# An antibody Fv on the strands of POP5

The antibody covered a strand surface of the ribonuclease P/MRP protein subunit POP5 from Hypocreales, where tyrosines and aliphatic side chains lay among lysines and arginines. All structures and binding effects here were computed, and none was measured.

Target sequence: MVRIKERYLLVNIVYPPEATSRASSKVPDLVVHRQPTIERLTPQALLKAIRTEAALLFGDYGAGALEGHLTVKYLSLATSTFILRCSRAHYQILWASLTFMDRVPVKDGRPCIFRVVRRSLI

Starting Fv, heavy and light chains: VH: EVQLVESGGGLVQPGGSLRLSCAASGFTDLPLSESWVRQAPGKGPEWVANIIVDINAPHYVDSVKGRFTISRDNAKNSLYLQMNSLRAEDTAVYYCARLNEEEEALEYWGQGTLVTVSS VL: DIQMTQSPSSLSASVGDRVTVTCRASEFIGKNLNWYQQKPGKAPKVLIYAATSLKSGVPSRFSGSGSGTDFTLTISSLQPEDFATYYCQQFSLTSSTFGQGTKLEIK

The predicted pose of the binder on its target:
């Protein structure tokens, strides 16, 4: 019997105070037109960005490691949280990829960091 | 040994309220998710609500939205279901259940608590 | 909302028979499908998870198959303790749906 060990990774999208403060500075009337950009994050866009970052960091090895068994199980822009499930063997690649990502992965995405809140580890 | 124990069921009139509790014991970690599942007499189980614990994110079946509230006290390792505006169709045995994260299945269940909504 | 259609609703069989129960999802769910056994007065018990994976401690006569929308639970040689009601369940972190059940009775 071969059992693939997959685990959850809970990730919070954190916006730096400078970006948040600058977003509160005067942007009248146009604020309404920019709001949908953050709401456009999809599971597909998130996975593509993570795999792209893995490829940048680790080449074909990183891209191949995250090709299977990486899924988005939860995505909420209202709480700025998403939950991934991946092979336990590839957690370090996933971790590194998230660490080096610095924007919401959409067109004109806000600067942010991706902070792991919970790992399903031994 | 791990255990889930529900309490707080009983007889209530339509429009009334009840608060269900589920006490967990023997578990070494807080869960990723816990759920309420109900089963009306002679019927199959119906998932009612869950909460993703670390982010306090509740979810509900449509028929109970706005009437039921799931919550958790992590210090007491206890799950709650506040049920308001109860209807006859809410009559069921209510189970609490805990997710096995690896399997993505409801592995741990209590014995249930009966809620009867009747005039 | 995902609906789970389970068939048959009841089934009579004898000890030693091969039994199959089916479950169909209203949309693609991949392998996010669990099978449960429930006996009167008891909570459901996991038999199969991830459509095909046998839960530890469950006899090997139970097997699950399928992916996508169509799923089957098979009991290869029915035993007296297998007379129960069986449910499929679609699972996600934001919602879940059970089938209506298959009651397996002794013939």
């Amino acid at each position: 019997m071969v059992r693939i060990k997959e685990r959850y990774l809970l990730v919070n999208i954190v916006y730096p105070p400078e970006a948040t403060s600058r977003a509160s500075s005067k942007v009248p009337d146009l604020v309404v037109h920019r709001q949908p950009t953050i709401e456009r994050l999809t599971p597909q866009a998130l996975l593509k960005a993570i795999r792209t970052e893995a490829a940048l960091l680790f080449g074909d090895y990183g891209a191949g490691a995250l090709e299977g068994h990486l899924t988005v199980k939860y995505l909420s822009l209202a709480t700025s949280t998403f939950i991934l499930r991946c092979s336990r063997a590839h957690y370090q690649i996933l971790w590194a990829s998230l660490t080096f990502m610095d924007r919401v992965p959409v067109k004109d995405g806000r600067p942010c960091i991706f902070r792991v809140v919970r790992r399903s580890l031994i | 040994e791990v255990q889930l124990v529900e309490s707080g069921g009983g007889l209530v009139q339509p429009g009334g309220s009840l608060r269900l509790s589920c006490a967990a014991s023997g578990f070494t970690d807080l869960p990723l998710s816990e759920s309420w599942v109900r089963q009306a007499p002679g019927k199959g189980p119906e998932w009612v609500a869950n909460i993703i614990v670390d982010i306090n994110a509740p979810h509900y079946v449509d028929s109970v939205k706005g009437r039921f509230t799931i919550s958790r006290d992590n210090a007491k390792n206890s799950l709650y279901l506040q049920m308001n505006s109860l209807r006859a169709e809410d009559t069921a045995v209510y189970y609490c259940a805990r997710l096995n994260e690896e399997e993505e299945a409801l592995e741990y269940w209590g014995q249930g608590t009966l809620v009867t909504v009747s005039s | 909302d995902i609906q789970m259609t389970q068939s048959p609703s009841s089934l009579s069989a004898s000890v030693g028979d091969r039994v199959t129960v089916t479950c169909r999802a209203s949309e693609f769910i991949g392998k996010n499908l669990n099978w449960y056994q429930q006996k009167p007065g008891k909570a459901p018990k996991v038999l199969i998870y991830a459509a095909t994976s046998l839960k530890s401690g469950v006899p090997s006569r139970f097997s699950g198959s399928g992916s996508g929308t169509d799923f089957t639970l098979t009991i290869s040689s029915l035993q007296p303790e297998d007379f129960a009601t069986y449910y499929c369940q679609q699972f996600s972190l934001t919602s879940s749906t059970f089938g209506q059940g298959t009651k397996l009775e002794i013939k």

Numbering ran sequentially along each chain rather than following an antibody scheme. Binder residues are marked heavy-chain or light-chain, and unmarked residues belong to the target.

In the starting model, heavy-chain L32, I52, I55 and H59 and light-chain L93 and T94 covered a patch formed by Y8, L10, Y74, T81 and I83. Acidic side chains met the basic rim: heavy-chain D54 and E101 paired with R118, heavy-chain E102 with R3 and R7, and heavy-chain E104 with K73 and R85. A script chose the mutations, making each mutant from the running best.

## The heavy-chain loops and the R118–R119 edge

With heavy-chain P31→Y, in CDR-H1, predicted binding improved over the starting design. The proline had only grazed R118, and the tyrosine only grazed R119. The larger change was nearby, where heavy-chain D54 and E101 switched their salt bridges from R118 to R119. Removing the proline may have let the loops settle differently against this edge, since the new ring contributed little directly. This mutant became the running best.

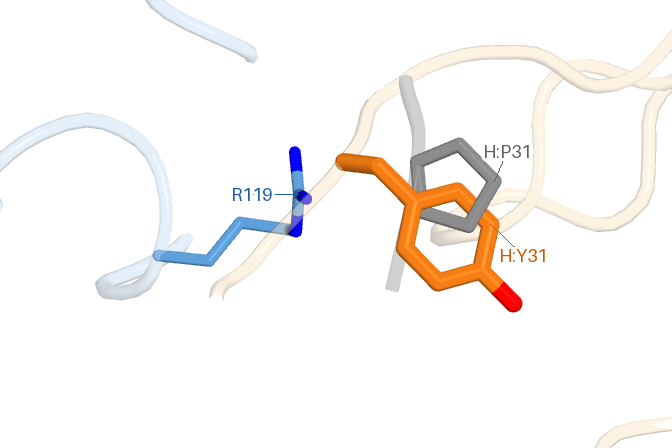
Heavy-chain P31→Y beside R119, with the old side chain gray, the new one orange and target residues blue. Each close-up shows one of several predicted models, with close polar atoms joined by dashes; the text counts only contacts that most of the models share.

When heavy-chain L32→E, A57→F and E101→W were combined with light-chain T94→V, predicted binding fell steeply, and no reliable pose emerged. Heavy-chain L32 had rested on Y8 and L10, while heavy-chain E101 had lain against Y8, hydrogen-bonded through the backbone to R85 and paired with R119. Heavy-chain A57 had brushed Y74, and light-chain T94 had packed against it. Putting a charge on the nonpolar patch and removing one from the rim were both plausible costs, but no single mutation could be blamed.

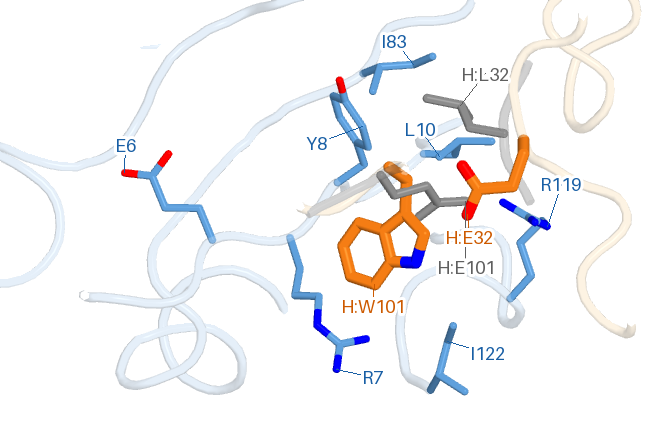
Heavy-chain E101→W and L32→E near Y8, L10 and R119, with the mutant laid onto the earlier design's pose.

The consequence of heavy-chain I55→V with E101→F was a large predicted loss, and the complex could not be modelled with confidence. The valine shortened a side chain that had covered Y74 and T81, and the phenylalanine could not form the salt bridge to R119. Both aromatic replacements of heavy-chain E101 had now fared badly, though each came with other mutations.

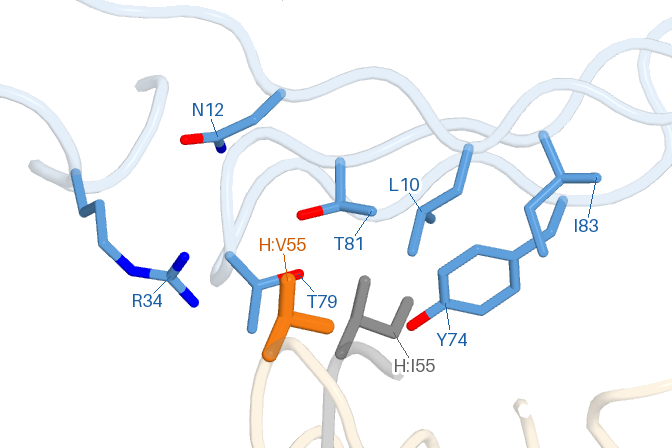
Heavy-chain I55→V near L10, Y74, T81 and I83.

Given heavy-chain D54→W alone, the mutant was expected to fall far short of the running best. The CDR-H2 aspartate had packed against L10 and R119 and formed a salt bridge with the latter. Tryptophan removed that charge and needed much more room. With no trustworthy pose, I could not tell which mattered in this setting.

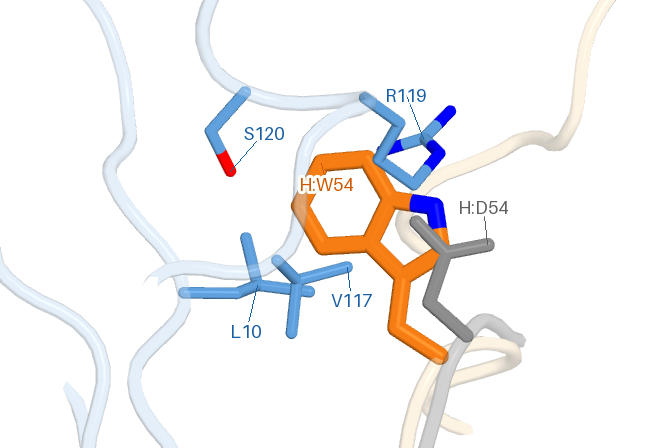
Heavy-chain D54→W near L10, V117, R119 and S120, with the mutant laid onto the earlier design's pose.

With heavy-chain Y31→K and E102→R, predicted binding deteriorated. The CDR-H3 glutamate had paired with R3, packed against K5 and made a backbone hydrogen bond to R85, whereas the tyrosine had only skimmed R119. The Fv adopted a different pose in which neither new residue held a steady contact. Repulsion seemed a reasonable explanation, as both mutations brought positive charge toward a basic surface.

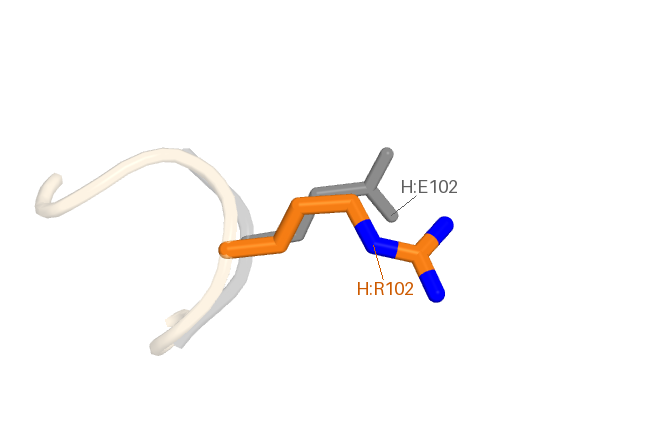
Heavy-chain E102→R, with the old binder laid onto the new pose and no target residue close enough to be drawn.

## The Y74 patch and its borders

Predicted binding went down when heavy-chain L30→F, Y31→H and H59→Y were made together with light-chain L93→I. The Fv was again repositioned. Heavy-chain residue 30 left R119 for a faint contact with K73, residue 31 lost touch with the target, and residue 59 left Y74 to brush L10 and R118. Light-chain L93 had spanned Y8, K73 and I83, but the isoleucine lay on Y74 instead. These substitutions were chemically moderate, so the shift suggested that shape mattered as well as polarity.

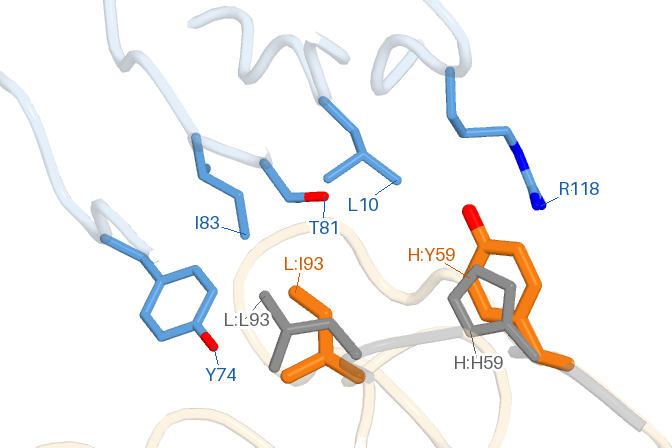
Light-chain L93→I and heavy-chain H59→Y near L10, Y74, I83 and R118, with the old binder laid onto the new pose.

For heavy-chain I55→T, the computed effect on complex formation was a large loss, with no dependable pose. Threonine kept the branching of isoleucine but offered less nonpolar surface to Y74 and T81, and introduced a hydroxyl. This single mutation suggested that the site needed a full-sized hydrophobic side chain, which also fitted the earlier mutant carrying valine there.

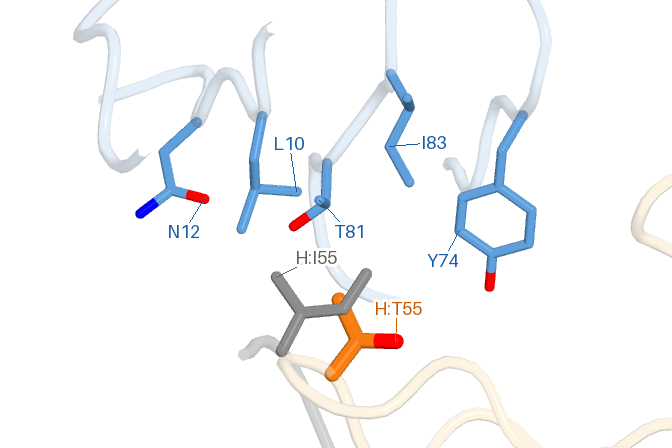
Heavy-chain I55→T near L10, Y74, T81 and I83.

## The acidic residues and the basic rim

Carrying heavy-chain Y31→P and D54→E, the next mutant was expected to bind less well than the running best. The restored proline grazed R118, and the salt bridge from heavy-chain E101 returned from R119 to R118. The longer acid at heavy-chain position 54 packed against L10 and R118 without forming a salt bridge, and light-chain N32 lost its hydrogen bond to K73. The reversal supported a link between heavy-chain residue 31 and the choice of arginine, although the cost could not be divided between the mutations.

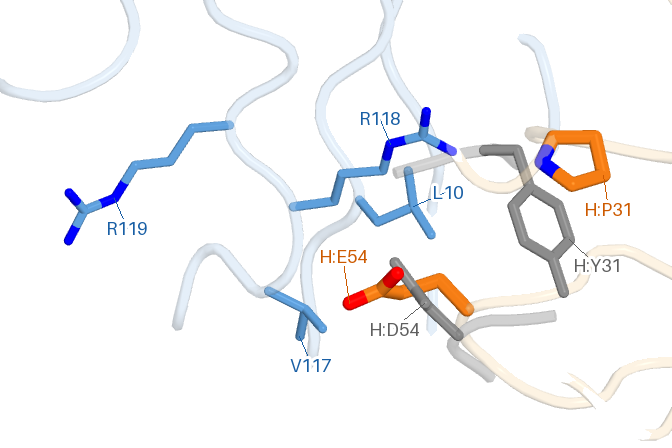
Heavy-chain D54→E and Y31→P near L10, R118 and R119.

With heavy-chain D54→L and E102→D, predicted binding deteriorated sharply, and the Fv had no convincing placement. Leucine might have suited L10, but it could not pair with R119. Aspartate kept the charge at heavy-chain position 102 but may have been too short to reach R3. Either change could have contributed.

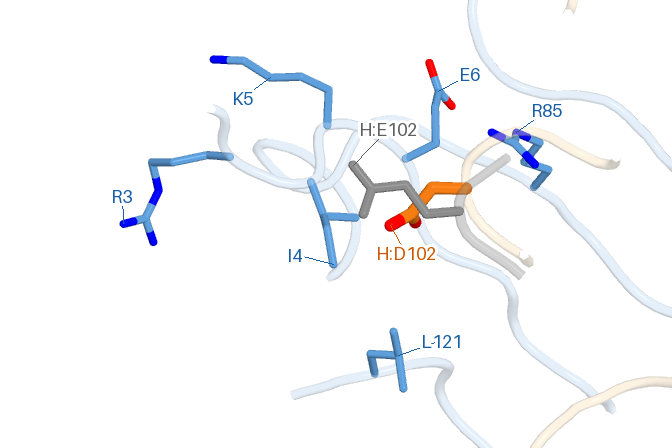
Heavy-chain E102→D near R3, K5 and R85.

Predicted binding stayed about the same with light-chain N32→E, in CDR-L1. The asparagine's hydrogen bond to K73 became a salt bridge. That lysine already had a partner in heavy-chain E104, and the cost of stripping water from another charge may have offset the attraction. The mutation was not retained at this step.

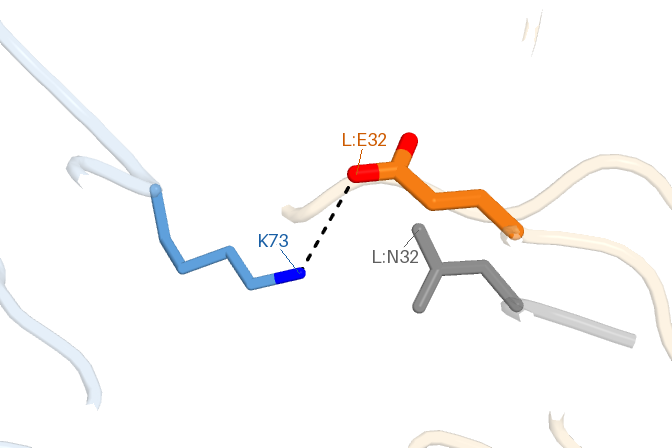
Light-chain N32→E beside K73.

## The surface around Y8 and L10

Heavy-chain L32→I and D54→P, combined with light-chain Y49→V and L93→V, gave a predicted loss. Heavy-chain I32 kept Y8 but exchanged L10 for I83, and heavy-chain P54 kept L10 but lost R119. Light-chain V93 no longer reached I83, while light-chain framework position 49 gave up a marginal contact with R3. Elsewhere, heavy-chain I55 came off Y74, and heavy-chain E101 and E102 lost their salt bridges to R119 and R3. Both the patch and the rim appeared to have loosened.

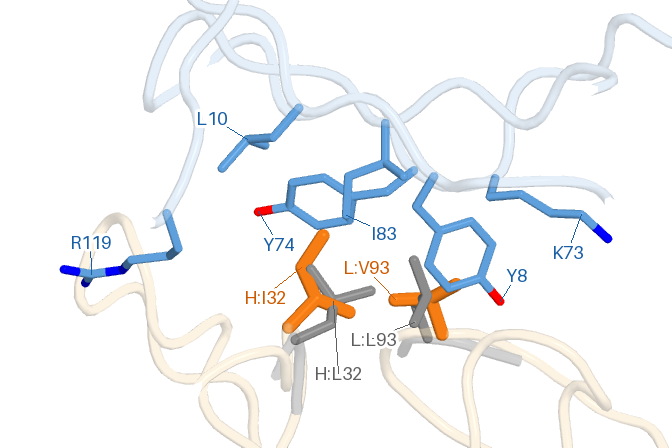
Light-chain L93→V and heavy-chain L32→I near Y8, L10, K73 and I83.

Given heavy-chain D29→G, S33→L, D54→W and E104→D, the mutant was expected to surpass the running best. Where the aspartate had met L10 and R119, the tryptophan spread across Y8, L9, L10, R118, R119 and S120. Heavy-chain D104 preserved the glutamate's interactions, including the hydrogen bond to Y8 and the salt bridges to K73 and R85. Around them, heavy-chain L30 settled on R118, heavy-chain I55 moved from T81 to L10, and heavy-chain E101 gained a hydrogen bond to S120. Heavy-chain L32 let go of L10, and heavy-chain I52 of I83.

Heavy-chain positions 29 and 33 had no steady target contact before or after. Yet the same tryptophan had fared very badly alone, so its companions presumably helped accommodate it, perhaps by reshaping CDR-H1. The whole set was carried forward.

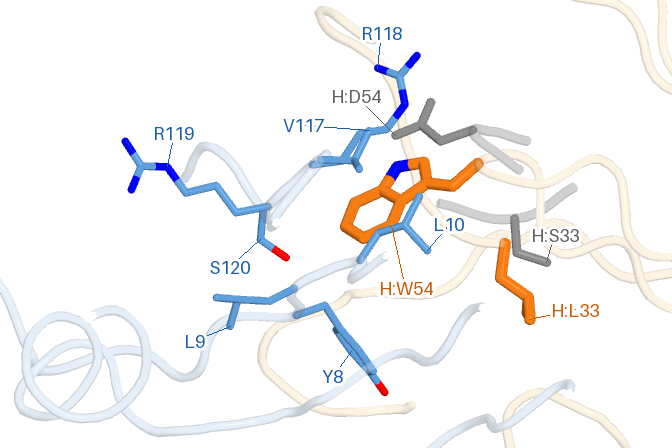
Heavy-chain D54→W and S33→L near Y8, L9, L10, R118, R119 and S120.

With light-chain N32→E and Y49→V, predicted binding improved over the running best. This time the glutamate made no steady contact, so the hydrogen bond to K73 was simply lost, and the valine only brushed R3. The new interactions came from CDR-H3, where heavy-chain L99 packed against Y8 and heavy-chain E103 paired with R3. The smaller framework residue may have given that loop room to move, but it was never tested alone. Both mutations were kept.

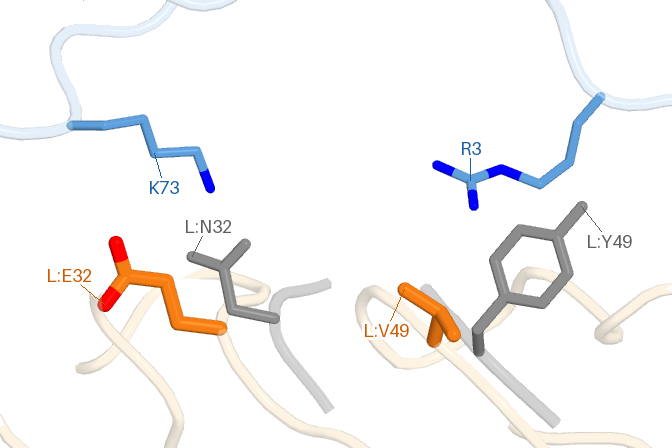
Light-chain N32→E and Y49→V with K73 and R3.

Predicted binding dropped a long way with heavy-chain L30→I, I55→T and L99→H plus light-chain L93→Y. Heavy-chain I30 moved from R118 to S120, heavy-chain T55 kept L10 but lost Y74, and heavy-chain H99 left Y8. Light-chain Y93 held only K73, giving up Y8 and I83. Heavy-chain E101 traded its packing on Y8 for a backbone hydrogen bond and lost its bonds to R85 and S120, while heavy-chain W54 gained I83. Thinner hydrophobic cover was a likely cause, consistent with the earlier result for the threonine alone.

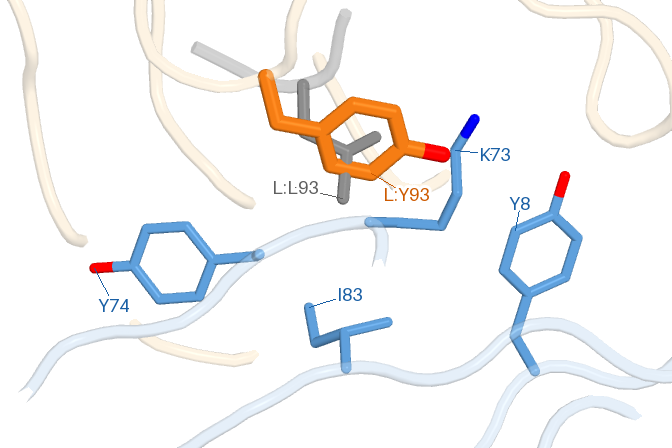
Light-chain L93→Y near Y8, K73, Y74 and I83.

The computed consequence of heavy-chain I52→W was a large loss, and no credible pose was found. The CDR-H2 isoleucine had packed against Y74. The much larger indole probably did not fit there, although no contacts were available to confirm a clash.

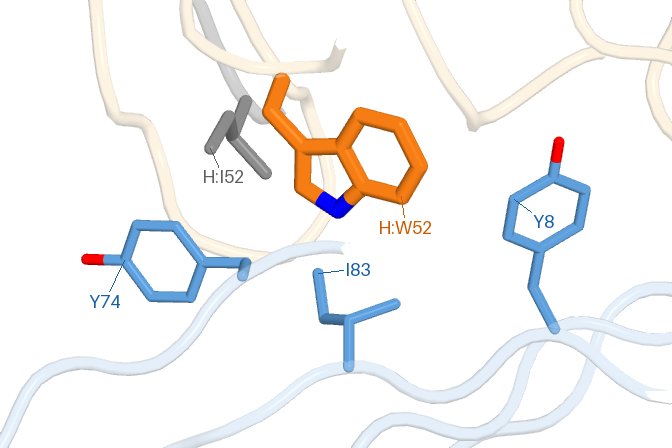
Heavy-chain I52→W near Y8, Y74 and I83.

## What the POP5 surface favored

The best design carried heavy-chain D29→G, P31→Y, S33→L, D54→W and E104→D, with light-chain N32→E and Y49→V. It was predicted to bind far better than the start, and its interface was modelled confidently.

Final Fv: VH: EVQLVESGGGLVQPGGSLRLSCAASGFTGLYLLESWVRQAPGKGPEWVANIIVWINAPHYVDSVKGRFTISRDNAKNSLYLQMNSLRAEDTAVYYCARLNEEEDALEYWGQGTLVTVSS VL: DIQMTQSPSSLSASVGDRVTVTCRASEFIGKELNWYQQKPGKAPKVLIVAATSLKSGVPSRFSGSGSGTDFTLTISSLQPEDFATYYCQQFSLTSSTFGQGTKLEIK

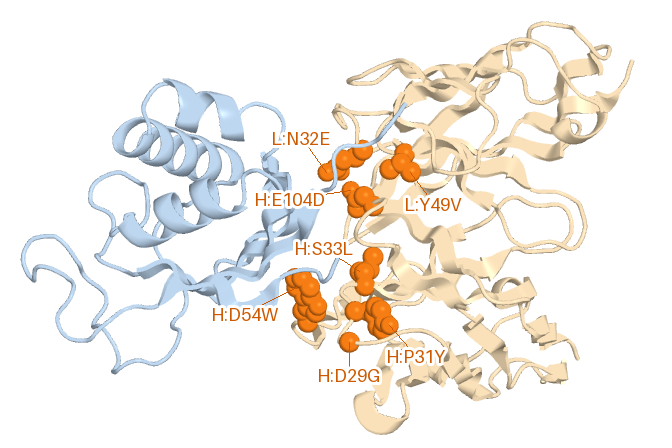
The whole final complex, with the target pale blue, the binder pale orange and side chains that differ from the start shown as orange spheres.

The predictions favored closely fitted aliphatic side chains over the central patch: heavy-chain L32 and L99 on Y8, heavy-chain I52 on Y74, heavy-chain I55 on L10 and Y74, and light-chain L93 across Y8, K73 and I83. Light-chain T94 added to the cover on Y74, and heavy-chain L30 rested on R118. Tryptophan at heavy-chain position 54 linked the patch to the R118–S120 edge, but was favored only alongside its companion mutations.

At the rim, the models favored an acidic CDR-H3, with heavy-chain E101 bonded to R85 and S120, heavy-chain E102 paired with K5, heavy-chain E103 with R3, and heavy-chain D104 with K73 and R85. An extra salt bridge to K73 brought no clear predicted benefit by itself.

The clearest things to avoid were a small polar residue at heavy-chain position 55, a bulky ring at heavy-chain position 52, and tryptophan introduced alone at heavy-chain position 54. Less certainly, because they appeared only in combinations, the predictions also disfavored aromatics at heavy-chain position 101, replacements for light-chain L93, and added positive charge facing the basic rim.